Client: The target is a bacterial intracellular proteinase inhibitor BsuPI domain-containing protein: MLTGYLFSQEGRPFEITVTPRYVDEKRIVVNVQLTNLTNKPLDYLEGFLLERSSSRKLLDEKRVVLTAGYEPSLETGFASTKSMSYEVSKGKPNTYEFVISKLKFFGESKIFTWHPKAGYIRIE

The starting nanobody is: EVQLVESGGGLVQPGGSLTLSCAASGFIDSGYVLAWYRQAPGKKRELVAGILYDGVTFYADSVKGRFTISRDNAKNSVYLQMNSLRAEDTAVYYCAAENISNSIGSTGEDYWGQGTLVTVSS

Structure prediction before any mutation:
């Protein structure tokens, strides 16, 4: 009861985990996992997986579709995972971040992006 | 390391206009939203306006139609054009580069300027 209320009041609609893992001496696989914490099924969500140097320089930006429109909606509490491969840095380790760019809920025509403080921002 | 420096604050009469500028040094890319916040005496800091890397803008209801946020990627700068200023717009205005990624760990710091004072008074 209280847990469900606190969960709704935290203001975060998605839990995103970005996990780099060495496959061998030359390759890193980065998993992006998104969990739908909203009370609405998610029809579509995409964003960008960012690779950064230790000095925070952006090295790479890849588009990642975590829930595609042709797939079943991502229901509340369920997660989607995508993986991307990168080369091991020759120096200090690179870091990896995910940024939501577009999302759409089941049964709605509006397209949003997400800002941690402003909330959903309609973009279409 | 990202540094943000605001400028353009000052004293202005009601109905007047003022342009705030924020120059950024460092890495401002699609992982960040550039935003203006303000804090009036005795009040909590509030979001005024923001601009995503692709140019999408958003505004607090209290400033819609009067304020315009813009960015110049070549100059690594963001601007807030404030028109039809009112006494309630009096505040210290802060520029922010907010990390909008949901990654966990040592990445994703937010950056803030020192603030610039805007006073709207007769």

Consultant: All the structures and outcomes here are computed predictions, not laboratory measurements.

Client: Numbering sequentially along each chain, binder S30 in CDR1 hydrogen-bonds to target E61. Is complex formation favoured or disfavoured by S30R?

Consultant: Strongly favoured in the predictions, so this becomes the working design. R30 forms a salt bridge with target E61 and lies against F48, while CDR3 gains hydrogen bonds to the target's backbone. A long, positive side chain probably suits this spot because it reaches both the acid and the aromatic ring.

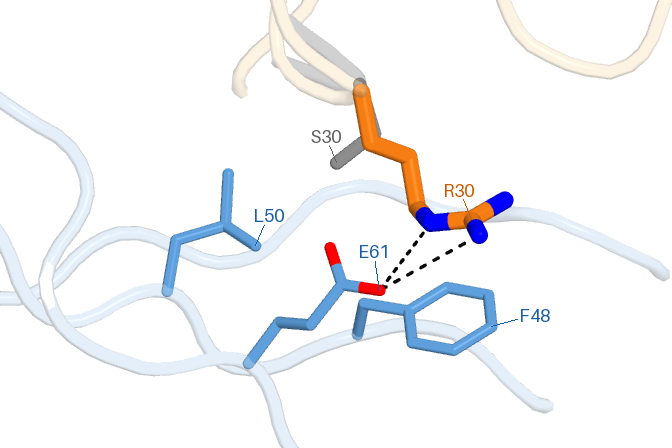
S30R, with the old side chain in gray, the new one in orange and target F48, L50 and E61 in blue. These views use one predicted model apiece and draw its polar contacts as dashes; the description keeps to bonds found in a majority of the models.

Client: In CDR3, I104 rests on target E15 and pairs its backbone with I16. Does I104N make the association less stable?

Consultant: No, predicted stability is about the same, and I104 stays. The asparagine only grazes target I16 and V18 and loses the backbone pairing, which suggests that this bond is dispensable.

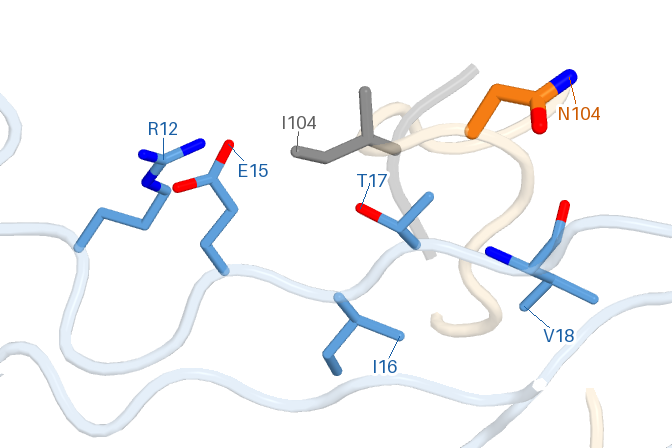
I104N beside target E15, I16, T17 and V18.

Client: Binder I100, also in CDR3, contacts target V99 and P116. Should I prioritize I100W?

Consultant: There's no particular reason to; computed binding is unchanged, so the isoleucine remains. Tryptophan spreads over target V99, T113, W114 and H115, but neighbouring CDR3 residues lose hydrogen bonds to the target's backbone. The gains and losses may cancel.

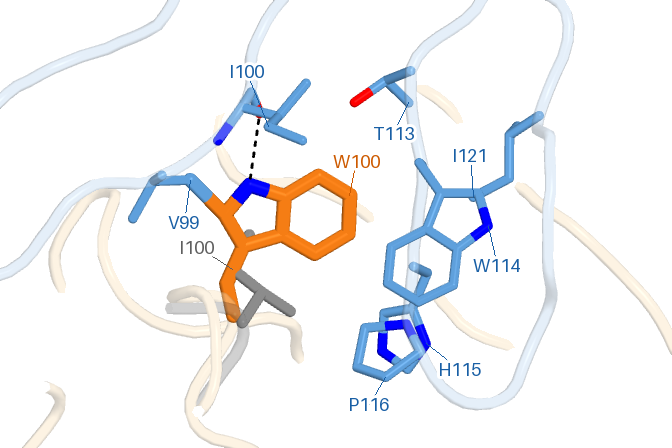
Binder I100W near target V99, T113, W114, H115 and P116.

Client: Y32 in CDR1 hydrogen-bonds to target R56. Is Y32I worth pursuing?

Consultant: Not for binding, which is predicted to stay level. I32 makes no lasting contact with the target, so the tyrosine's hydrogen bond appears to contribute little. The working design keeps Y32.

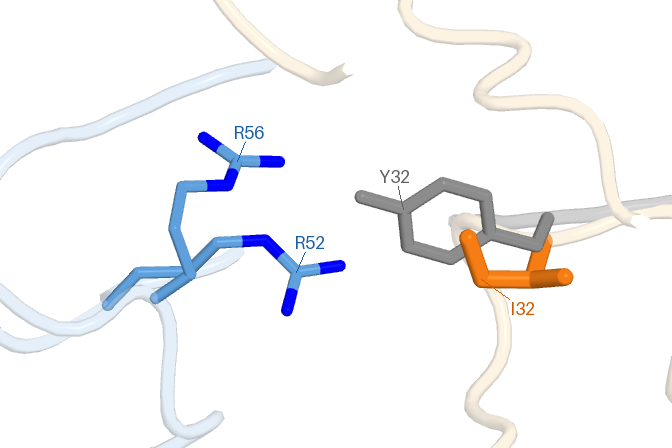
Y32I with target R52 and R56.

Client: D29 in CDR1 forms a salt bridge with target R52 and touches L58. S101 in CDR3 sits against target E97 and hydrogen-bonds to the backbone of F98. How would D29W with S101K change the interaction?

Consultant: It would weaken it greatly, by prediction, and neither swap is kept. The variant cannot be placed reliably on the target, so its contacts are unknown. Replacing a salt-bridging acid with a bulky ring is a plausible cause, but the lysine could also be responsible.

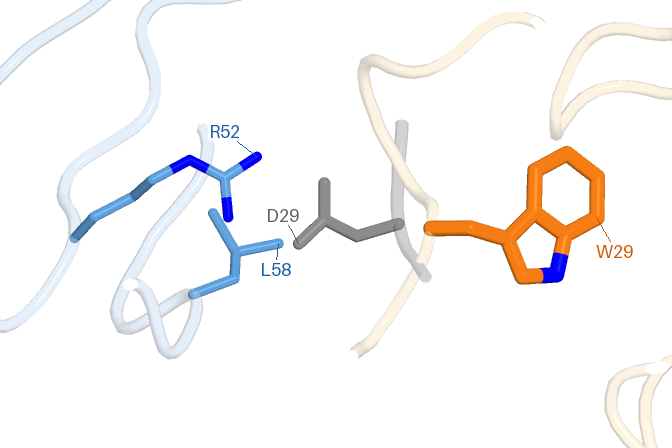
D29W laid onto the earlier design's pose, next to target R52 and L58.

Client: L52 in CDR2 only brushes target T113. Is complex formation favoured or disfavoured by L52F?

Consultant: Favoured, the predictions say, and F52 joins R30 in the working design. The ring settles against target T113, H115 and I121, probably covering a surface that leucine hardly reaches. Some CDR3 hydrogen bonds also rearrange.

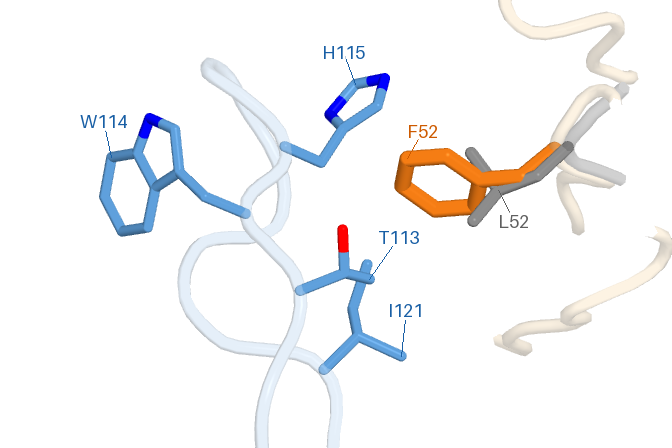
L52F with target T113, W114, H115 and I121.

Client: V33 in CDR1 leans on target H115. Does V33E make the association less stable?

Consultant: No, modelled stability is about the same, so V33 stays. Glutamate keeps the contact with target H115 and adds a hydrogen bond to it. The cost of drawing a charged group out of water may offset that bond.

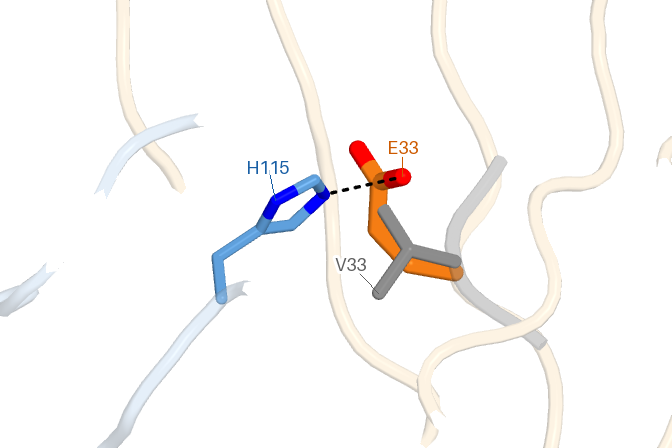
V33E beside target H115.

Client: S106 in CDR3 has only glancing contact with target R56 and E97. Should I prioritize S106N?

Consultant: There's no particular reason to; expected binding is unchanged, and the swap is left out. Asparagine merely skims target E97, so this position seems too peripheral for the change to matter.

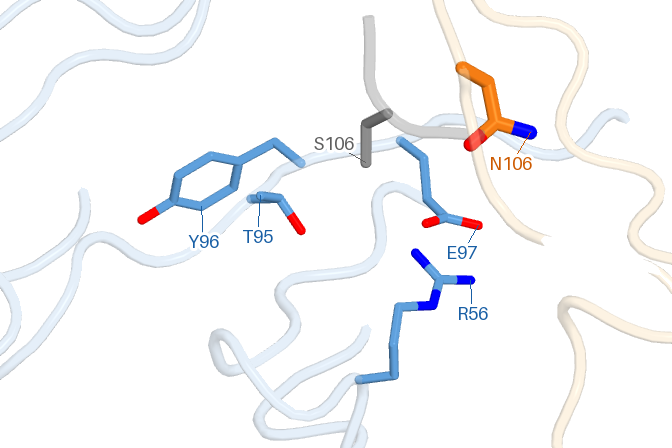
S106N near target R56, T95, Y96 and E97.

Client: Binder D29 still meets target R52 and L58. N102 in CDR3 touches target I16 and pairs backbones with F98. Is D29G with N102R worth pursuing?

Consultant: No, it is predicted to bind worse, and both swaps are dropped. G29 has no stable contact, while R102 preserves the contact with target I16 and the backbone pairing. The lost salt bridge is the likelier cause, although this round doesn't separate the swaps.

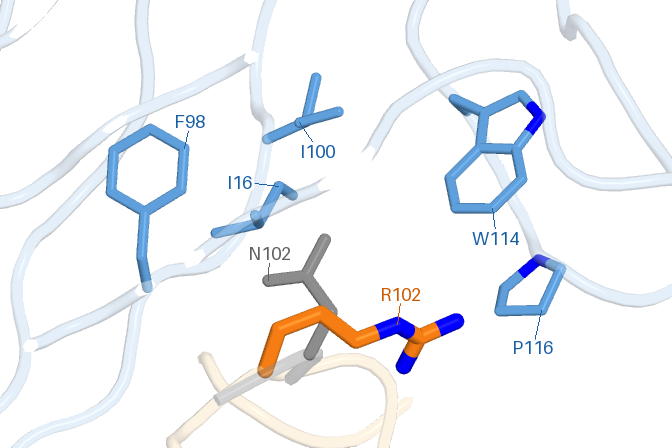
N102R with target I16, F98, I100 and W114.

Client: Binder V33 contacts target H115, and N99 in CDR3 just reaches target R56. How would V33T with N99S change the interaction?

Consultant: It likely wouldn't, going by the predictions, so neither is carried forward. T33 still touches target H115 and gains a hydrogen bond to it, but binder E98 loses its own bond to that histidine, perhaps an even trade. S99 holds no contact, though there was little to lose.

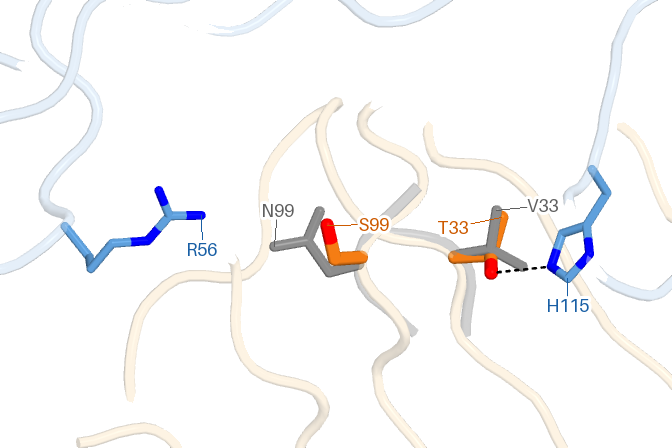
V33T and N99S with target R56 and H115.

Client: In the working design, F27 of CDR1 only grazes target L58. Is complex formation favoured or disfavoured by F27Y?

Consultant: Neither; computed formation is unaffected, and F27 remains. Tyrosine finds no consistent partner on the target, so its added hydroxyl presumably has nothing to offer.

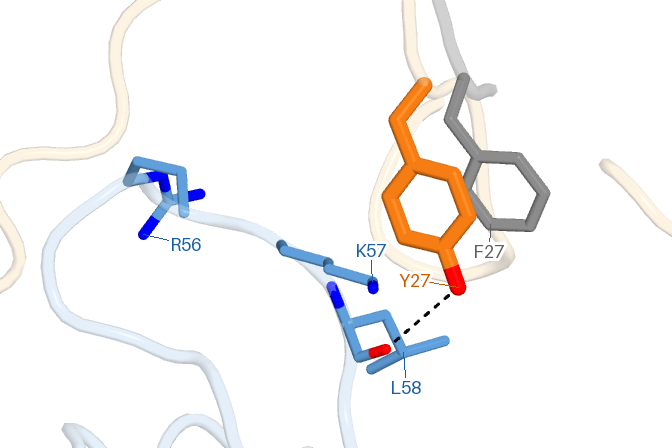
F27Y near target R56, K57 and L58.

Client: Binder R30 lies on target F48 and pairs with E61, while binder S101 now touches and hydrogen-bonds to target E97. Does R30K with S101V make the association less stable?

Consultant: No, predicted stability is about the same, and the working design stands. Lysine keeps both the salt bridge and the aromatic contact, consistent with a preference for a long, positive side chain. V101 touches target E97 without the hydrogen bond, and binder Y32 loses its bond to target R56.

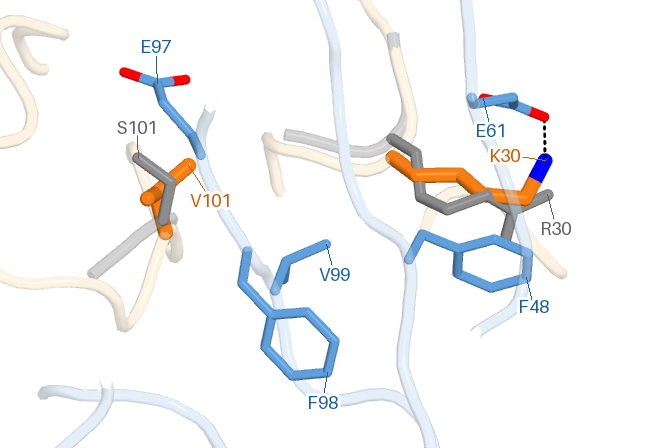
R30K and S101V with target F48, E61, E97, F98 and V99.

Client: Binder S101 bonds to target E97, and binder N102 meets target I16 and the backbone of F98. Should I prioritize S101D with N102V?

Consultant: Yes, prioritize it; predicted binding rises, and both swaps enter the working design. V102 keeps the backbone pairing and nestles among target I16, F98 and I100. D101 hydrogen-bonds to the backbone of target F98, despite sitting near the like-charged E97. Binder I104 regains its backbone bond with target I16, and binder R30 reaches target V99. Valine is hydrophobic and favours strand geometry, which may suit this site, but the gain belongs to the pair.

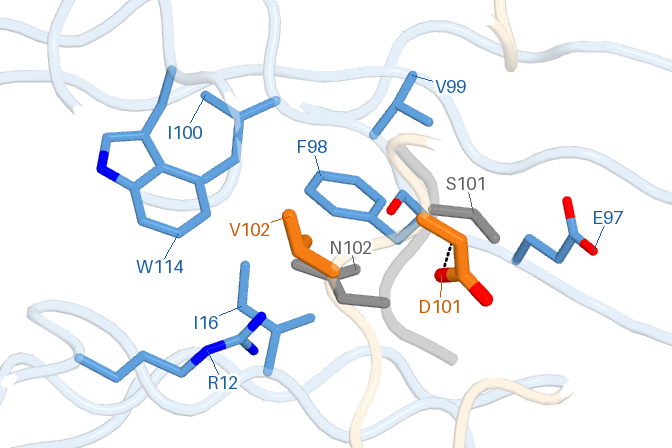
S101D and N102V with target I16, E97, F98 and I100.

Client: Binder I100 still rests on target V99 and P116. Is I100Q worth pursuing?

Consultant: Not for binding; the prediction is unchanged, and the isoleucine stays. Glutamine touches the same target residues. Since tryptophan is also tolerated, this position seems to accept quite different side chains that can reach target V99.

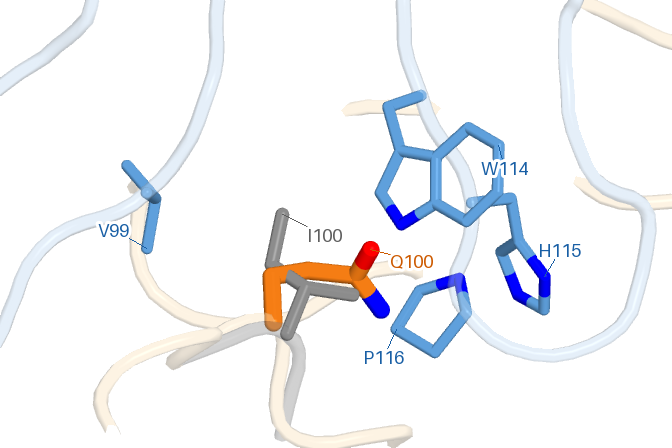
Binder I100Q beside target V99, W114, H115 and P116.

Client: Binder D101 sits against the negative charge of target E97 and bonds to the backbone of F98. How would D101L change the interaction?

Consultant: It is expected to weaken it, so D101 stays. Leucine contacts target E97 and V99 and removes the charge conflict, but its side chain cannot make the hydrogen bond. Binder Y32 also loses its bond to target R56, a loss tolerated in earlier rounds. Aspartate's bond may outweigh the repulsion, or leucine may fit poorly. The smaller valine is tolerated alongside R30K, so a polar group doesn't appear essential.

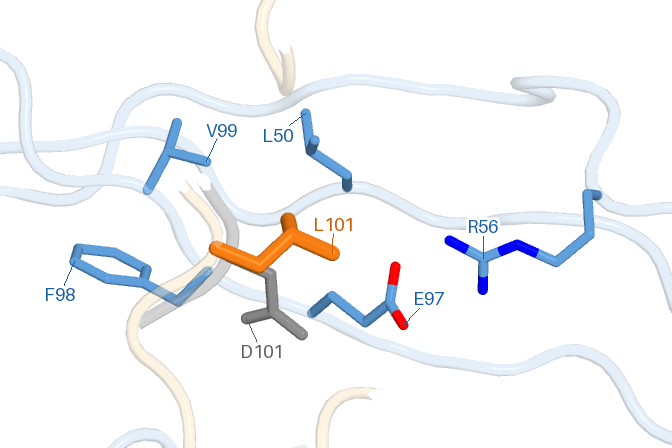
D101L with target L50, R56, E97, F98 and V99.

Client: Which design ranks highest overall?

Consultant: The one carrying S30R, L52F, S101D and N102V, which is predicted to bind far better than the start and has a confidently modelled interface: EVQLVESGGGLVQPGGSLTLSCAASGFIDRGYVLAWYRQAPGKKRELVAGIFYDGVTFYADSVKGRFTISRDNAKNSVYLQMNSLRAEDTAVYYCAAENIDVSIGSTGEDYWGQGTLVTVSS

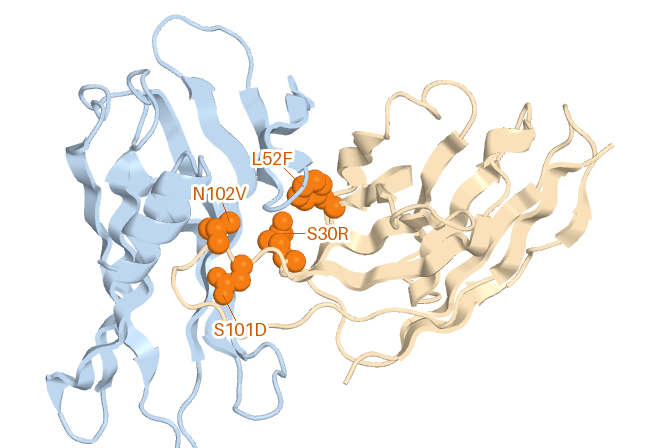
The final complex, with the target in pale blue, the binder in pale orange and the side chains that differ from the start as orange spheres.

Client: What does this target want from a binder?

Consultant: In CDR1, the predictions favour a long, positive side chain at 30, reaching target E61 and F48, and probably an aspartate at 29 for target R52. In CDR2, they favour an aromatic ring at 52 against target T113, H115 and I121. Binder V56 and F58 extend that packing, and binder E98 and D110 form salt bridges with target K117, though no swap tests them.

In CDR3, they favour backbone pairing along the target's strand at F98, with aspartate at 101 together with a compact hydrophobic residue at 102. The swaps tried at binder positions 27, 32, 33, 99, 100, 104 and 106 make little predicted difference, even when they add a hydrogen bond. Avoid leucine in place of D101, and be wary of replacing D29: both variants lacking it are predicted to bind worse, although each carries another suspect, S101K or N102R.